Substitutions in a helical minibinder against a mycobacterial DUF4352 protein

The site on this DUF4352 domain-containing protein, from the Mycobacterium simiae complex, posed a problem of mixed chemistry. Exposed leucines and a tryptophan lay among amides and charged groups, spread over helices, strands and loops. Covering nonpolar side chains is generally favorable, but covering polar ones strips away their water, so a binder had to reckon with both. All structures and binding effects described here were computed, and none was measured.

Target sequence: MVVLGFIGIAVLVDIGEHHSDATFTPRPNPTSDAGSTNQAVSDGTLTFTVTGVEEENSLGVSKPRGRFVIVDVTVKNTSKQEHTFQVNDQMLIGSNGAKYRADWLAATSINNENTLLLTLGPGFSAKYRLPFDLPSDIGPAKIELHDSALSGGATVKLS

Starting binder sequence: MSYYEDLFDRLLYDMRRYIREYARTGDEEYFDRVIELMRRFFDELGDYRDSPDFSERNYDYYYREIQDLMREFVRVLREVERRRRRR

This is the structural model for those sequences.
């Protein structure tokens, strides 16, 4: 694992949630549908809570073709092993139904340096801001959050 | 051997070349080319995932390769910015 060399991460002491995270661990409801903002959803080893959506016209050196929609997410490692959250795995689903990959360069401007990869020890959590370049006439409908590139993902409604 | 392996190898080669040229010249055209090729690389990884030629081992290999290159590009980006600020 070479990812640790580039992570300016909040790998905190293991004081994350107290006893367990059962309070905010979503039960995988029989629905394969989207969760809601401020509701924890899980994909494999990671649990995600979307806490906000903002818009910006530019972020650092990154120039959007439309505008940046920024999705604020709390990422928690609910597994027993170290796990890495990767910006490039995350997708936004627009009001047009299209998928937009997170803009990794913009992410380096609005998160800590070298946070393309957010490595979390077991039980730790951190906040991350995910920028997406969306055309001006397309609204953010859902976000699809992944614990890995090949995972099925967990979907959260943003409306 | 596979069509996608040749494609990924060529995209990585081109990105490395453009990163070197950006590092040497500071010319924003090379910066733009790197960004475009990285976006294409991820799109092609998605297509590869759904292809009959998909191999999880190859996918993981190329995903690690592009991540390493992205980290290198960020280092180059900062070096170019530092040279410009000295002027």
């Amino acid at each position: 694992m070479v990812v640790l060399g580039f992570i300016g991460i909040a790998v905190l002491v293991d004081i994350g949630e107290h006893h367990s995270d059962a309070t905010f661990t979503p039960r995988p409801n029989p629905t394969s549908d989207a969760g809601s903002t401020n509701q924890a959803v899980s994909d494999g080893t990671l649990t995600f809570t979307v806490t906000g959506v903002e818009e910006e016209n530019s972020l650092g050196v990154s120039k959007p073709r439309g505008r940046f929609v920024i999705v604020d997410v709390t990422v928690k490692n609910t597994s027993k092993q170290e796990h890495t959250f990767q910006v490039n795995d995350q997708m936004l689903i627009g009001s047009n139904g299209a998928k937009y990959r997170a803009d990794w360069l913009a992410a380096t401007s609005i998160n800590n340096e070298n946070t393309l990869l957010l490595t979390l020890g077991p039980g730790f959590s951190a906040k991350y801001r995910l920028p997406f370049d969306l055309p001006s006439d397309i609204g953010p409908a859902k976000i699809e959050l992944h614990d890995s590139a090949l995972s099925g993902g967990a979907t959260v409604k943003l409306s | 051997m596979s069509y996608y392996e040749d494609l990924f190898d060529r995209l990585l080669y081109d990105m490395r070349r453009y990163i070197r040229e950006y590092a040497r010249t500071g010319d924003e055209e090379y910066f733009d080319r790197v960004i475009e090729l990285m976006r294409r690389f991820f799109d092609e990884l998605g297509d590869y995932r759904d292809s009959p030629d998909f191999s999880e081992r190859n996918y993981d290999y190329y995903y690690r390769e592009i991540q390493d290159l992205m980290r290198e590009f960020v280092r180059v980006l900062r070096e170019v910015e530092r040279r410009r600020r000295r002027r």

The 87-residue binder was modelled as meeting the target through its second and third helices and the loop between them. On helix 2, binder residues F31 and I35 lay against target L105, M38 against target W104, and F42 against target N88 and R101. Binder R49, F54, E56 and Y59 gathered around target L150. Further along helix 3, binder Y63 and Q67 hydrogen-bonded to target D89 and Q86, respectively, M70 and F73 touched target W104, and R78 formed a salt bridge with target E113.

Each variant was made from, and compared with, the best design up to that point, called the reference. The starting design was the first reference, and substitutions always refer to the binder.

Variant 1. I35F placed an aromatic ring on helix 2, where the isoleucine had rested against target L105. By the model, this variant was less likely to bind, and it was set aside. No reliable pose was obtained, so the ring's contacts were unknown. One possibility was that phenylalanine was too large or too rigid for the space beside L105.

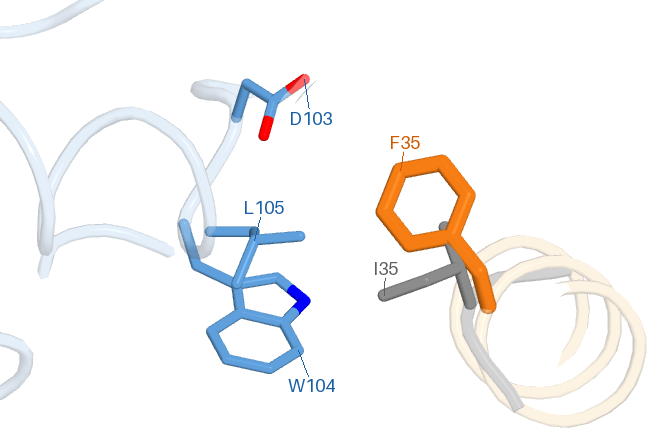
I35F is overlaid on the earlier pose near target D103, W104 and L105, with the old side chain gray, the new one orange and target residues blue. These views use one predicted model apiece and draw its polar contacts as dashes; only those that persist from model to model count as bonds in the text.

Variant 2. R49E was combined with F54L. R49, on helix 2, had touched target L150 and hydrogen-bonded to its backbone, while F54, in the loop, had packed against the same leucine. The predicted likelihood of binding was about the same, and the reference was kept. In a shifted pose, E49 still touched L150 but made no hydrogen bond to it, and L54 had no persistent target contact. Neither lost interaction seemed essential, although the shift might have compensated for them.

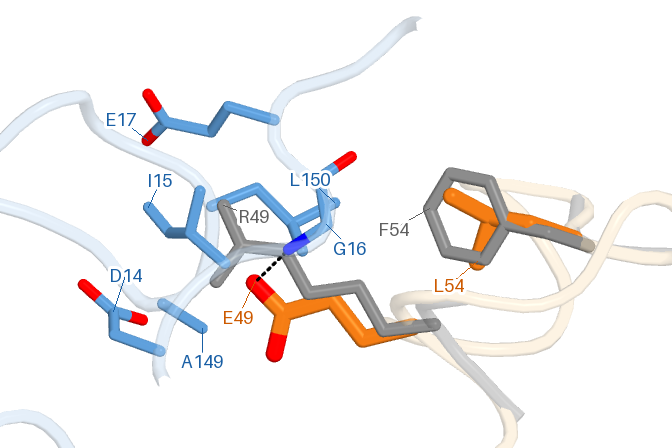
R49E and F54L are shown with target D14 to E17, A149 and L150, with the old binder overlaid on the new pose.

Variant 3. M38W and Q67F introduced an aromatic residue on each contacting helix. M38 had leaned on target W104, and Q67 had hydrogen-bonded to target Q86. The model judged the pair less likely to bind, and neither substitution was retained. The binder could not be placed with confidence. Crowding at W104 and the loss of a polar partner for Q86 were both plausible causes, but they could not be separated.

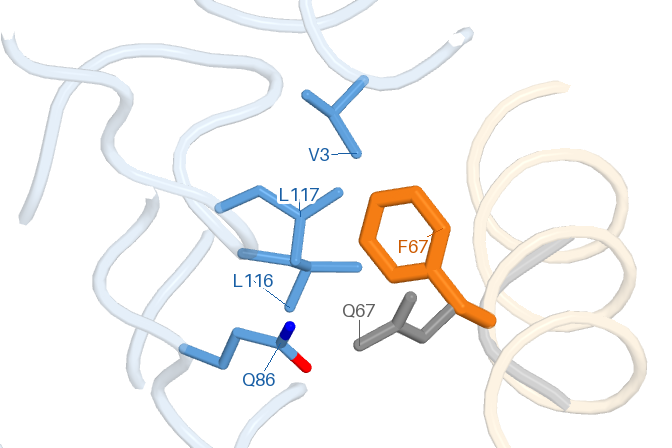
Q67F is overlaid on the earlier pose beside target V3, Q86, L116 and L117.

Variant 4. Y59L altered a helix 3 residue that had covered target A149 and L150. Binding became less likely in the prediction, so the tyrosine stayed. The leucine variant yielded no dependable pose. Leucine is hydrophobic but shorter than tyrosine and lacks its flat face, which suggested that this target loop called for more than nonpolar character.

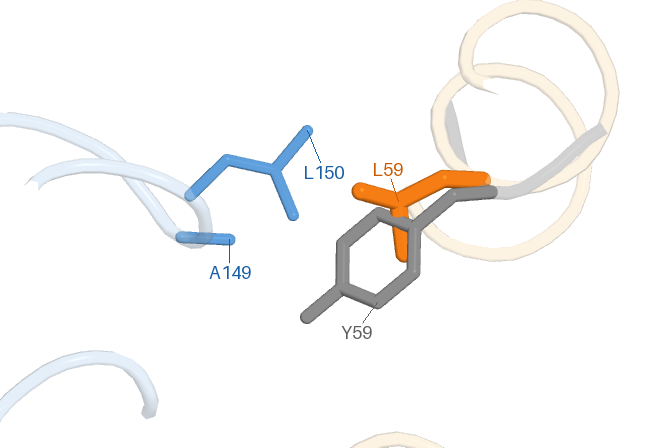
Y59L is overlaid on the earlier pose next to target A149 and L150.

Variant 5. M70I changed a helix 3 methionine that had contacted target N88, W104 and L116. The result was a design less likely to bind, according to the model, and it was dropped. Its position on the target remained uncertain. Isoleucine branches close to the backbone, and it may have been unable to reach among these residues as a longer, flexible side chain could.

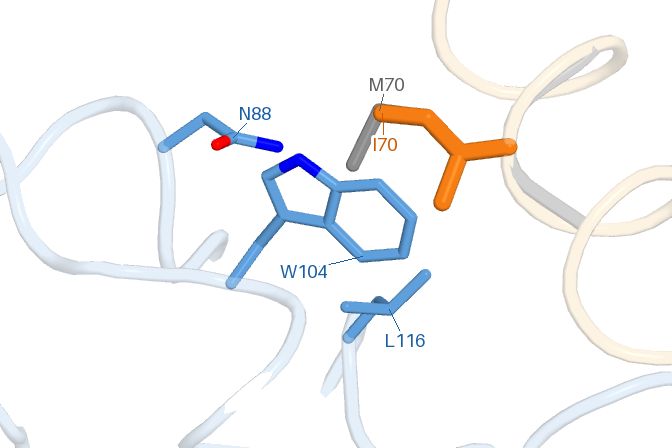
M70I is overlaid on the earlier pose among target N88, W104 and L116.

Variant 6. R71F replaced a helix 3 arginine that had only grazed target L117. This variant was more likely to bind, by the model, and it became the reference. F71 packed against both L116 and L117 of the target. The pose shifted, and binder R78 lost its contact and salt bridge with target E113. An aromatic ring probably suited the two leucines better than a charged side chain had, and the added nonpolar packing apparently outweighed the lost ion pair.

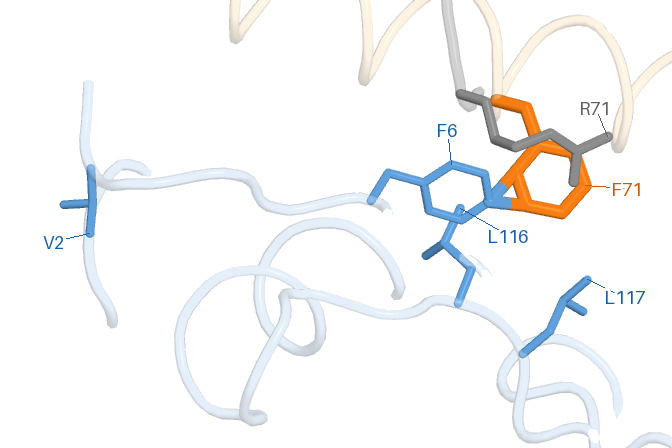
R71F is shown with target V2, F6, L116 and L117.

Variant 7. Y59K and L77A were made together on helix 3. In the reference, Y59 lay against target L150, and L77 made only marginal contact with target L105. The model rated this variant far less likely to bind, and it was discarded. No convincing complex emerged. Lysine put a charge where a ring had covered a leucine, while alanine removed nonpolar bulk that might have supported the binder's own fold; either could have been responsible.

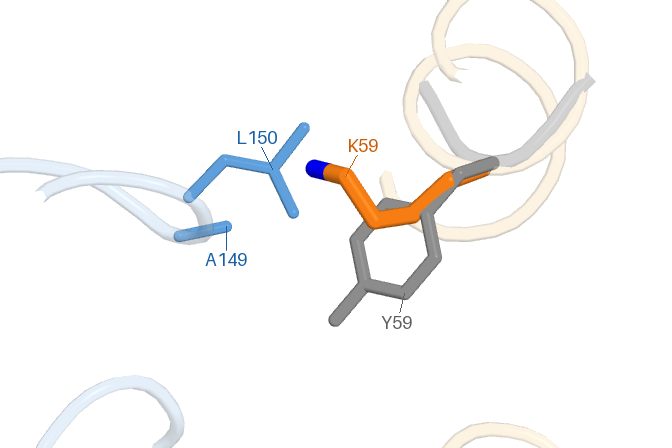
Y59K is overlaid on the earlier pose beside target A149 and L150.

Variant 8. Y59I put a branched aliphatic residue in place of the tyrosine that rested on target L150. The computed chance of binding fell, leaving the reference unchanged. Once more the pose was unresolved. Since neither leucine nor isoleucine had matched tyrosine, its reach or aromatic shape was the likely advantage. A role for the hydroxyl group was not excluded.

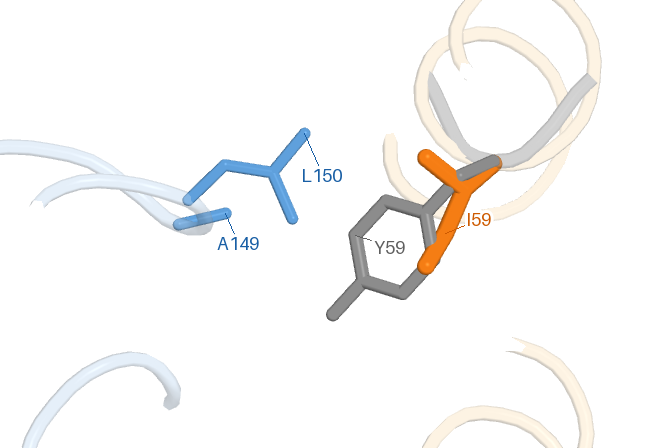
Y59I is overlaid on the earlier pose near target A149 and L150.

Variant 9. L77D placed a carboxylate on helix 3, where the leucine had just brushed target L105. By the model, binding was far less likely, and the substitution was not kept. The variant had no trustworthy pose, and the slight original contact did not explain so large an effect. L77 may have helped hold the binder's helices together or shielded the edge of the interface, tasks for which aspartate, and also the alanine of variant 7, would be poorly suited.

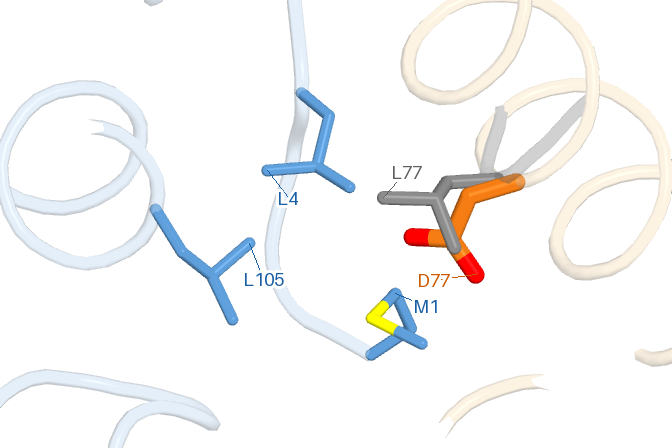
L77D is overlaid on the earlier pose with target M1, L4 and L105.

Variant 10. G46D on helix 2 was paired with R64N on helix 3. Neither original residue had maintained a contact with the target. The pair made the design far more likely to bind in the model, and both substitutions entered the reference. The pose shifted, and D46 formed a salt bridge with target R101, whereas N64 remained without a lasting contact. Supplying a counter-charge for R101 was the most evident explanation. Neither change was tested alone, however, and an indirect contribution from R64N remained possible.

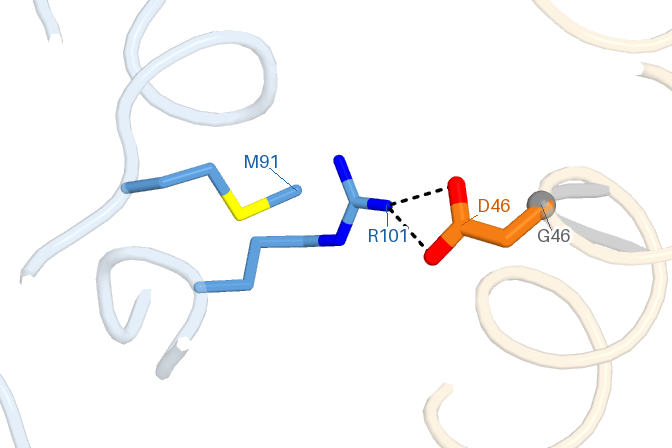
G46D is shown near target M91 and R101, with the old binder overlaid on the new pose.

Variant 11. E72M exchanged a helix 3 glutamate that had no regular contact with the target. The model found the variant about as likely to bind as the reference, which was retained. Although the pose shifted, M72 did not engage the target either. The added hydrophobic side chain presumably had nothing there to cover.

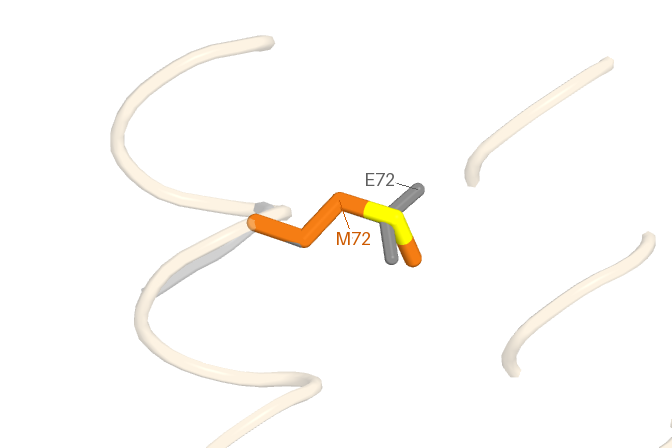
E72M is shown with the old binder overlaid on the new pose and no target residue close enough to draw.

Variant 12. F42G removed the helix 2 ring that had lain across target N88 and R101. Without it, the design was far less likely to bind, by the model, and F42 was kept. G42 made only a faint contact with R101 and none with N88. The ring had probably supplied important packing, as aromatic faces often do against arginine and amide side chains. Glycine might also have weakened the helix.

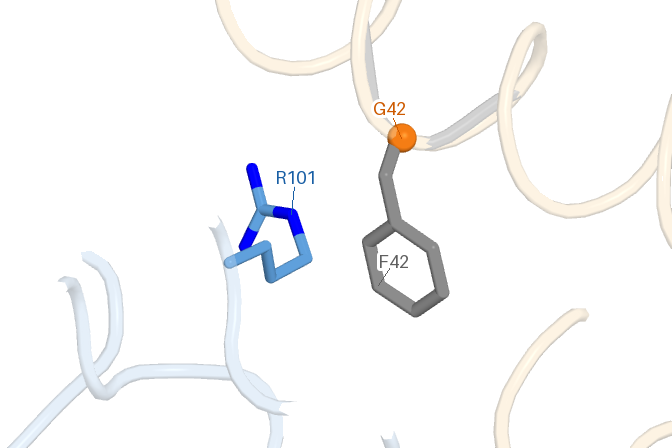
F42G is shown beside target R101, with the old binder overlaid on the new pose.

Variant 13. M70Q put an amide on helix 3 in place of the methionine that touched target N88, W104 and L116. The model found this variant far more likely to bind, and it was adopted as the reference. Q70 preserved the packing against W104 and L116 and added a hydrogen bond to N88. Binder Y63 also gained a contact with N88. Glutamine appeared to fit this mixed site because it kept roughly the reach of methionine while offering the asparagine a polar partner, a combination that isoleucine had lacked.

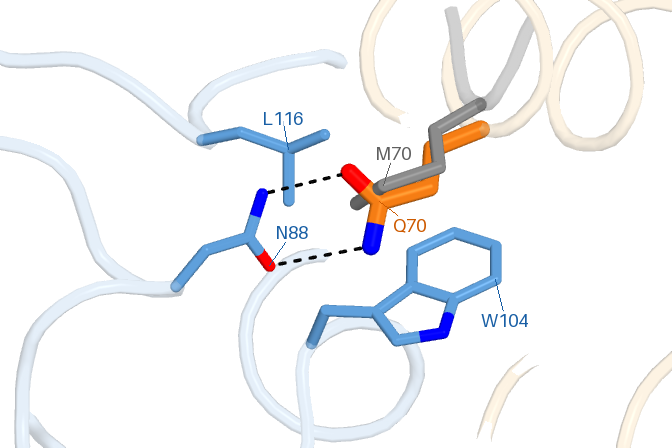
M70Q is shown among target N88, W104 and L116.

Variant 14. I35L on helix 2 was combined with Q70F on helix 3. In the reference, I35 only skimmed target W104 and L105, while Q70 hydrogen-bonded to target N88 and lay against W104 and L116. Predicted binding was far less likely, and both substitutions were rejected. L35 packed more fully against W104 and L105, and F70 still touched W104 and L116, but the hydrogen bond to N88 was gone. Binder Y63 also lost its packing against target Q86. The loss of the amide was the probable cause, in keeping with variant 13, although I35L could have contributed.

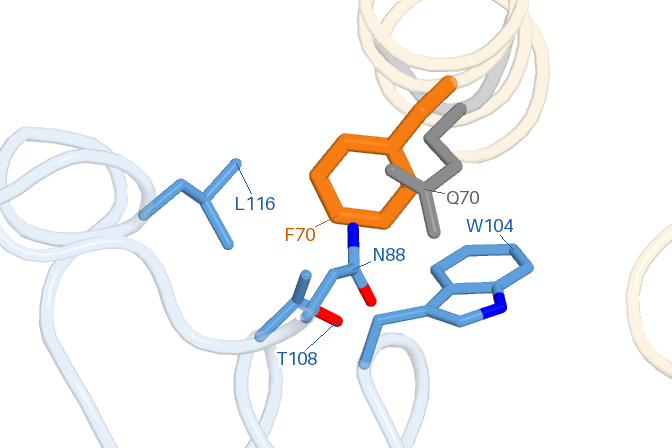
Q70F is shown with target N88, W104, T108 and L116.

Variant 15. R85A shortened an arginine near the C-terminal end of helix 3 that had made no sustained target contact. The likelihood of binding was essentially unchanged in the model, and the reference stood. A85 was likewise out of contact, consistent with a position outside the interface.

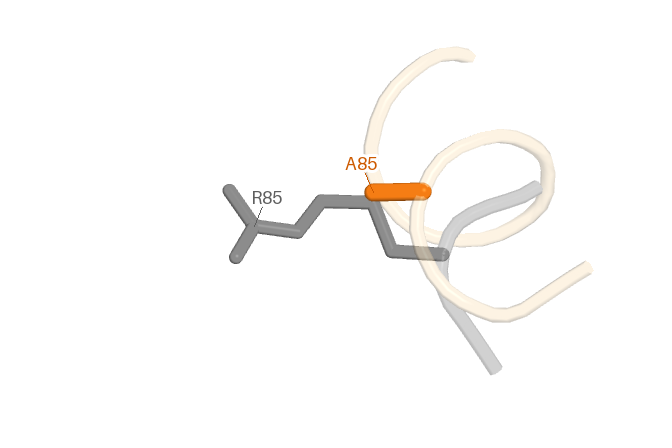
R85A is shown with the old binder overlaid on the new pose and no target residue near enough to draw.

The best design overall was variant 13, which carried G46D, R64N, M70Q and R71F. By the model, it was far more likely to bind than the starting design, and its interface was predicted with confidence.

Final binder sequence: MSYYEDLFDRLLYDMRRYIREYARTGDEEYFDRVIELMRRFFDELDDYRDSPDFSERNYDYYYNEIQDLQFEFVRVLREVERRRRRR

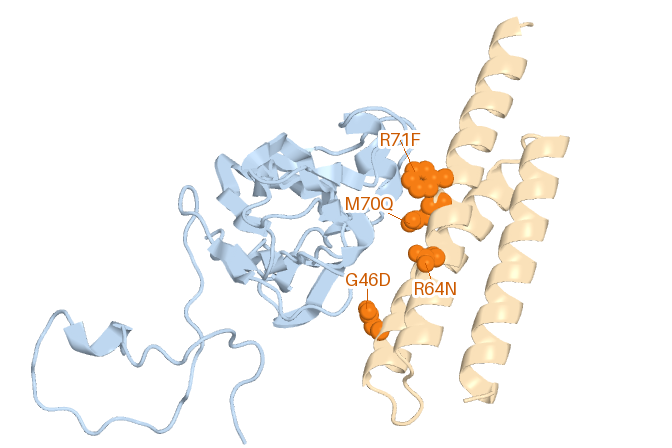
The whole final complex is shown with the target pale blue, the binder pale orange and the side chains that differ from the start as orange spheres.

Taken together, the predictions favored a binder that covered the target's nonpolar side chains while pairing the polar groups between them. At binder position 70, they favored glutamine, which bonded to target N88 while resting on W104 and L116. They favored aromatic rings at position 71 against target L116 and L117, at 42 against N88 and R101, and at 59 against A149 and L150. Aspartate at 46 complemented target R101, although its benefit was seen only together with R64N. In the final model, binder F31 covered target L105, and M38, F73 and V74 surrounded W104. Binder Y63 hydrogen-bonded to target Q86 and D89, and Q67 to Q86. Most of these supporting residues were never varied individually.

The predictions were largely indifferent to the substitutions at binder positions 72 and 85 and to the paired change at 49 and 54. They also tolerated a like-charge approach between binder R39 and target R65 in the final design. They disfavored replacing Y59 with an aliphatic residue, removing the ring of F42, putting aspartate in place of L77, and adding aromatic bulk at 35 or at 38 and 67 together. They also argued against purely nonpolar side chains at 70, where this target appeared to prefer a hydrogen-bonding partner.